Reading a minibinder's interface with a methionine sulfoxide reductase

The starting design is a 78-residue helical minibinder that lays its first two helices across loops and strands of its target, peptide-methionine (R)-S-oxide reductase from Rhabditida. All structures and binding effects here, however plausible, are predictions rather than measurements.

Target: MSRLIGLLKSASRSMAASSRGKSAMDSLGKQDPKQVTSEEWKKVLTPLEYSVAREGGTERPFSGKFDKHFESGLYVCRCCGAQLFKSDAKFKSGCGWPAFSKSVDNDLNIVRLKDTSMGMERVEVRCKQCNAHLGHVFDDGPKETGERYCINSCSIDFEK

Starting design: QSEEEKLLKPVLKRFKQVWPLVKDWVKNNVSEEEILEYADKMVDEMAEIYNMKDKKKIERIKKRIKKLFLKEFKKFKQ

Helix 1 meets the target's Trp97, Asp140 and Arg148, while helix 2 covers its Pro61 and Phe62. Each candidate carries replacements in the binder and is compared with the reference, the best design so far.

Q: The binder's Leu21 rests on target Thr58 and Trp97, Asp24 grazes Met118, Tyr38 hydrogen-bonds to the Cys95 backbone, and Lys41 lies against Phe62. Would it bind better or worse after L21H, D24E, Y38F and K41N?

A: Worse, the prediction suggests. His21 hydrogen-bonds to target Arg122 and His136, but Phe38 lacks the hydroxyl that reached Cys95. That loss, or a polar ring in a greasy pocket, may outweigh the gains.

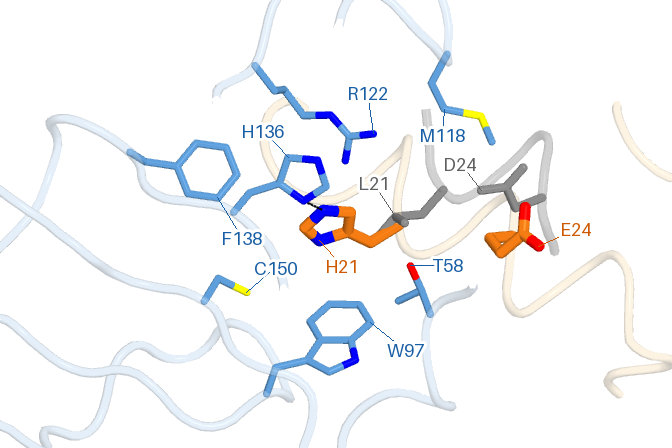
L21H and D24E near target Thr58, Trp97 and His136, with old side chains gray, new ones orange and target residues blue. Here and below, any dashes link polar atoms that lie close in one sampled model; the text goes by what most predictions agree on, which may be fewer bonds.

Q: Binder Lys13 pairs with target Asp139, Glu45 pairs with Lys68, and Ile49 touches Lys92 and Ser93. Would K13L, Y38F, E45T and I49S make the binder better?

A: Probably not; it looks far worse, with no reliable placement on the target. Removing salt bridges, a hydroxyl and nonpolar bulk together may leave too few anchors.

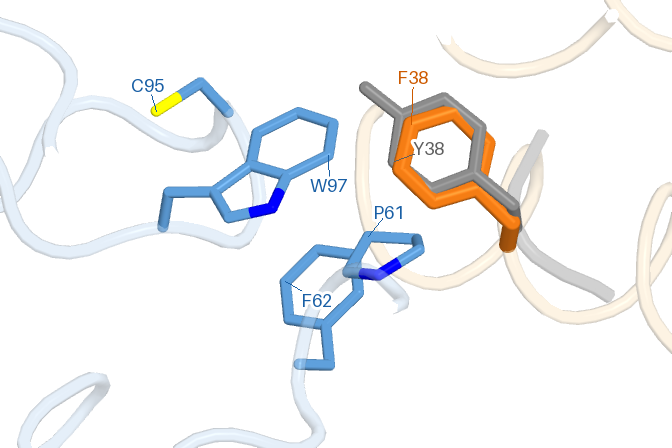
Y38F beside target Pro61, Phe62 and Cys95.

Q: Binder Val18 and Leu21 touch target Trp97, while Lys41 and Glu45 touch Phe62. Would you expect V18N, L21P, K41L and E45Y to loosen the hold?

A: Yes, the predicted hold loosens greatly, and the binder's position becomes uncertain. Proline may disrupt helix 1, though its effect is not isolated.

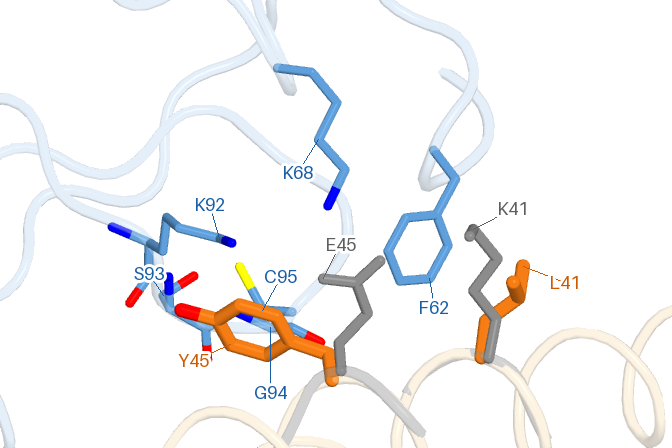
E45Y and K41L near target Phe62 and Lys68, with the candidate laid onto the earlier pose.

Q: Does L21M alone, exchanging the leucine against target Thr58 and Trp97, damage the interface?

A: No, binding likely holds. Met21 keeps Trp97 and reaches target His136, Phe138 and Cys150 but leaves Thr58, apparently an even trade.

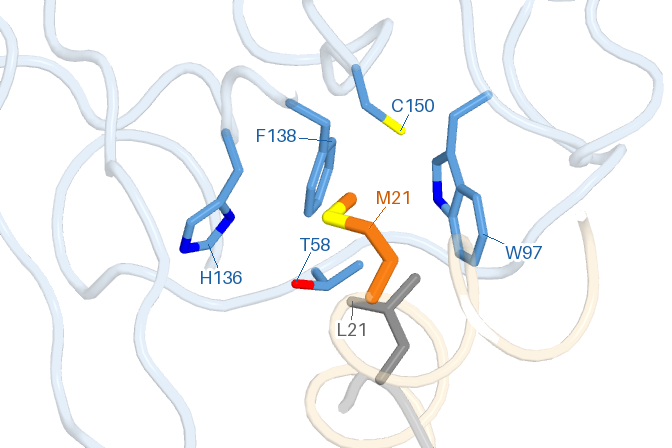
L21M among target Trp97, His136, Phe138 and Cys150, with the old binder laid onto the new pose.

Q: Binder Lys13 bridges to target Asp139 and touches Asp140. Is K13R something I'd regret ordering?

A: Not really; predicted binding is about the same. Arg13 pairs with both aspartates, but binder Arg14 loses its bond to the target's Ser93 backbone, perhaps cancelling the gain.

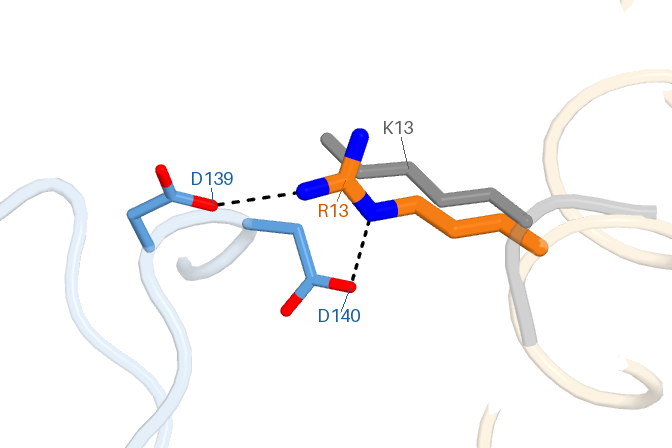
K13R beside target Asp139 and Asp140.

Q: Binder Lys16 skims target Met120, Gln17 touches Phe138 and hydrogen-bonds to Asp140 and Arg148, and Val18 meets Trp97. What is the expected outcome of K16R, Q17S and V18T?

A: Probably improved binding, so this candidate becomes the reference. Arg16 makes no lasting contact, Ser17 keeps both hydrogen bonds, and Thr18 bonds to target Arg148. Binder Asp24 now pairs with target Arg122. The smaller serine may let helix 1 settle more snugly.

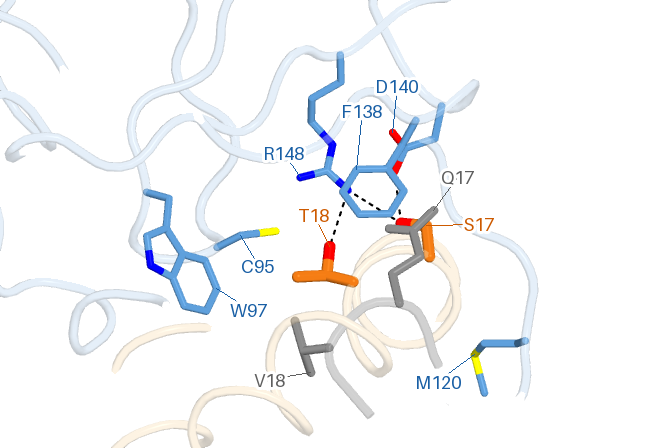
Q17S and V18T near target Cys95, Asp140 and Arg148.

Q: Binder Ser17 and Thr18 both hydrogen-bond to target Arg148, while Asn51 and Leu68 have no stable target partner. Would binding be better or worse after S17Q, T18V, N51G and L68F?

A: Worse, as modelled. Positions 17 and 18 lose their hydrogen bonds, and binder Asp24 parts from target Arg122. Glutamine may seat the helix less well, though the other replacements could contribute.

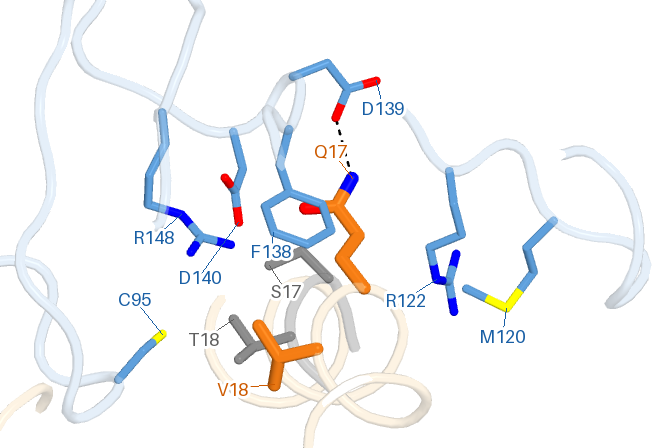
S17Q and T18V near target Phe138, Asp140 and Arg148.

Q: Binder Pro20 lies on target Met120 and Arg122, Lys23 bonds to the Met118 backbone, Lys27 brushes Met118, and Ile49 meets Lys92 and Ser93. Would P20V, K23G, K27M and I49E improve the binder?

A: Probably not; it looks worse. Val20 keeps only Arg122, Gly23 and Met27 lose touch, and Glu49 shifts to target Phe91. Binder Arg14 also loses its salt bridge to target Asp140, so the cost may be spread widely.

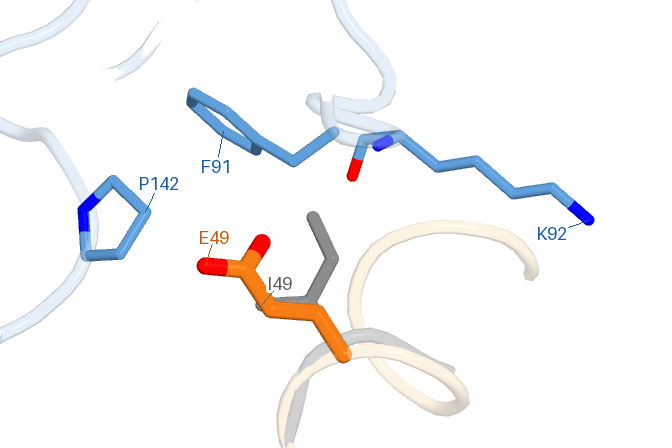
I49E near target Phe91 and Lys92, with the old binder laid onto the new pose.

Q: Binder Thr18 touches target Cys95 and hydrogen-bonds to Arg148. Would you expect T18V alone to loosen the hold?

A: No, the computed hold is essentially unchanged. Val18 trades the hydrogen bond for contact with target Trp97. The hydroxyl seems dispensable, which points to Ser17 or Arg16 for the earlier gain.

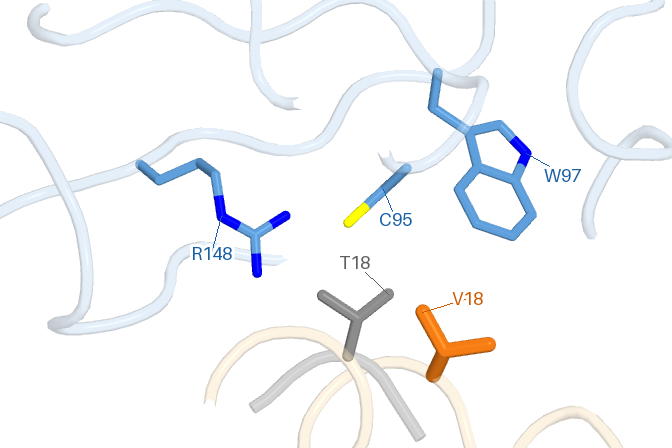
T18V among target Cys95, Trp97 and Arg148.

Q: Binder Leu21 now touches target Thr58, Trp97, Phe138 and Cys150. Can you tell me whether L21M damages this interface?

A: No, it likely benefits binding, and Met21 is carried forward. It keeps these partners except Phe138, while binder Trp19 and Trp25 gain target Met120 and Thr58, respectively. The contacts hardly explain the gain, but the same replacement was neutral before, so its value seems to depend on its neighbours.

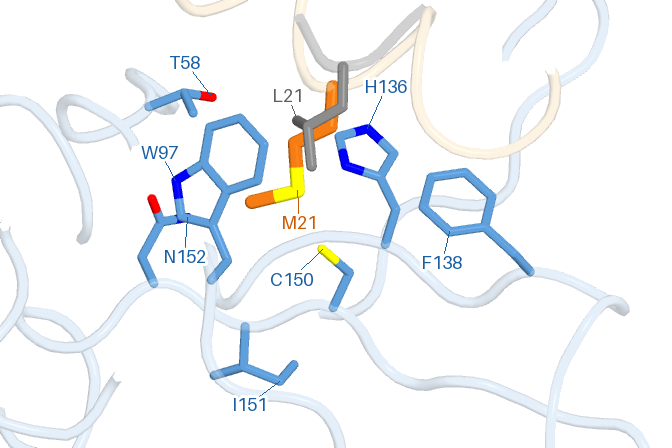
L21M against target Thr58, Trp97 and Cys150.

Q: Binder Arg14 pairs with target Asp140, Ser17 hydrogen-bonds to that aspartate, and Met21 sits against Trp97. Would I regret ordering R14Q, S17N and M21F?

A: Probably; predicted binding gets much worse. Asn17 bonds to target Asp139 and Asp140, and Phe21 adds His136, but neutral Gln14 cannot form the salt bridge. That loss is a plausible cause, as is crowding by the larger side chains.

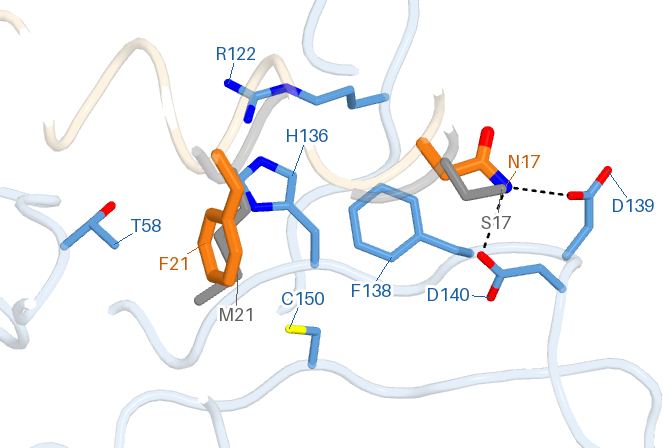
M21F and S17N near target His136, Asp139 and Asp140.

Q: Binder Arg14 holds target Asp140 and the Ser93 backbone, Tyr38 covers Pro61 and Phe62, and Glu45 pairs with Lys68. What should we expect from R14K, Y38A and E45Y?

A: Probably sharply diminished binding. Lys14 keeps the charge yet misses Asp140, Ala38 scarcely reaches its partners, and Tyr45 touches Lys68 without a salt bridge. Both helices seem to lose anchors.

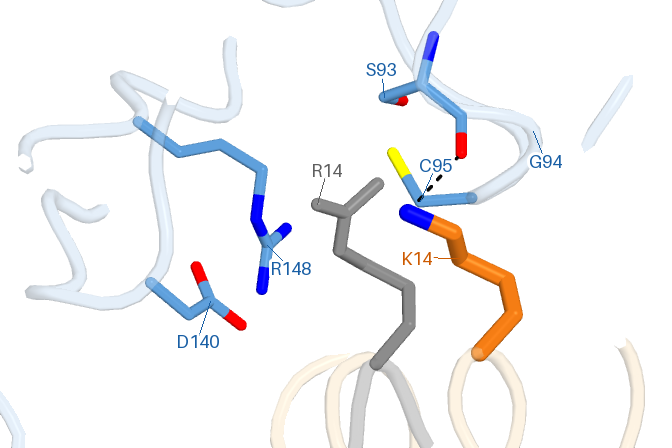
R14K near target Ser93, Asp140 and Arg148.

Q: Binder Pro20 touches target Met120, Arg122 and Phe138, while Asp24, Glu34 and Glu45 pair with Arg122, Arg60 and Lys68, respectively. Would binding be better or worse after P20F, D24E, E34L and E45D?

A: Worse, by prediction. Glu24 and Asp45 keep their salt bridges, but Leu34 cannot, Phe20 loses Phe138, and Asp45 no longer lies on target Phe62 and Gly94. Side-chain length may matter alongside charge.

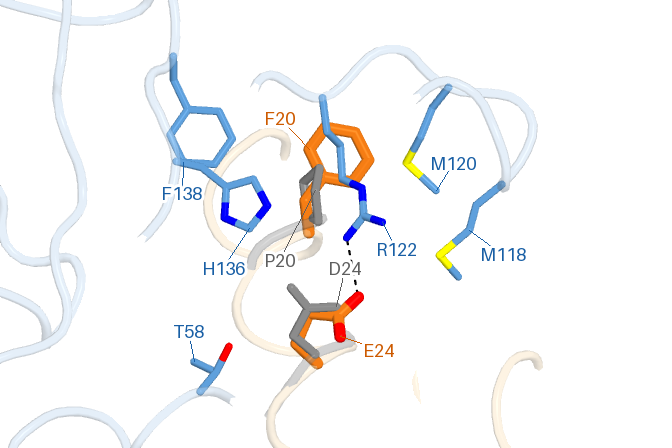
P20F and D24E near target Met120, Arg122 and Phe138.

Q: Binder Asp24 pairs with target Arg122, while Tyr38 and Lys41 rest on Phe62. Would D24E, Y38K and K41P make the binder better?

A: Probably not; it looks far worse, and no dependable binding arrangement emerges. Lysine replaces a ring on a nonpolar patch, and proline may kink helix 2.

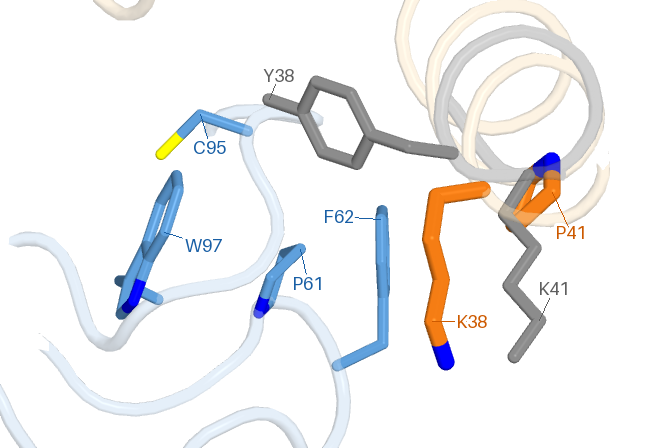
Y38K and K41P beside target Pro61 and Phe62.

Q: Binder Glu37 forms a salt bridge with target Arg60. Would you expect E37D to loosen the hold?

A: No, the predicted hold stays similar. The shorter Asp37 loses the bridge, which may be expendable because binder Glu34 also pairs with Arg60.

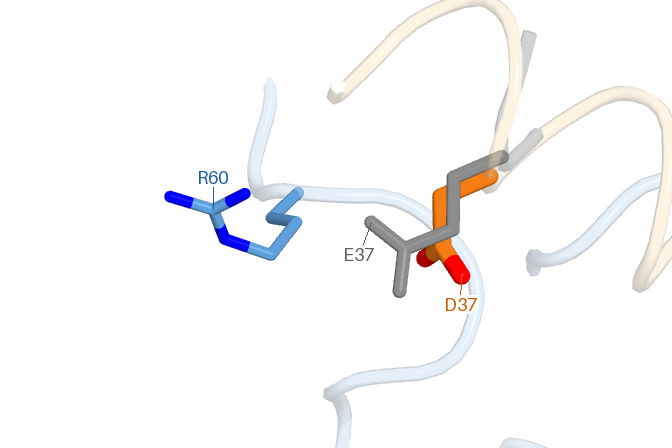
E37D near target Arg60.

Q: Binder Val22 touches target Trp97, Asp24 pairs with Arg122, Glu34 pairs with Arg60, and Lys41 lies on Phe62. Do V22I, D24N, E34D and K41L damage the interface?

A: No, they likely benefit binding, and all are kept. Ile22, Asp34 and Leu41 retain their partners, while Asn24 gives up its salt bridge. Binder Met42 gains target Phe62, and binder Glu48 pairs with target Lys92. Fuller nonpolar cover of both aromatic rings may explain the gain, though no replacement is isolated.

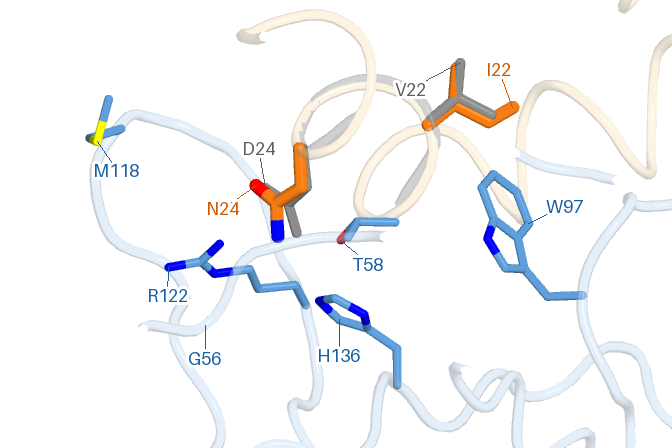
D24N and V22I near target Thr58, Trp97 and Arg122.

This candidate is the best overall, predicted to bind far better than the start. It carries K16R, Q17S, V18T, L21M, V22I, D24N, E34D and K41L.

Final design: QSEEEKLLKPVLKRFRSTWPMIKNWVKNNVSEEDILEYADLMVDEMAEIYNMKDKKKIERIKKRIKKLFLKEFKKFKQ

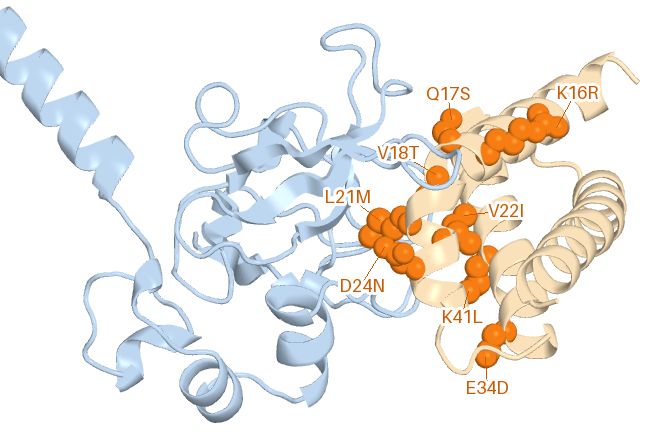
The final complex, with the target pale blue, the binder pale orange and side chains that differ from the start as orange spheres.

On helix 1, the predictions favor Arg14 and a small polar Ser17 facing target Asp140, with threonine or valine at 18. They favor nonpolar Met21 and Ile22 against target Trp97, and Pro20 against its Met120 and Phe138.

On helix 2, they favor Tyr38 over target Pro61 and Phe62, its hydroxyl reaching the Cys95 backbone, with nonpolar Leu41 and Met42 nearby. Acidic side chains at 34, 45 and 48 suit the target's Arg60, Lys68 and Lys92, while the salt bridges from binder positions 24 and 37 appear optional.

The predictions argue against new prolines within the helices and against replacing binder Arg14, Tyr38 or Glu45, although each warning comes from candidates with several replacements.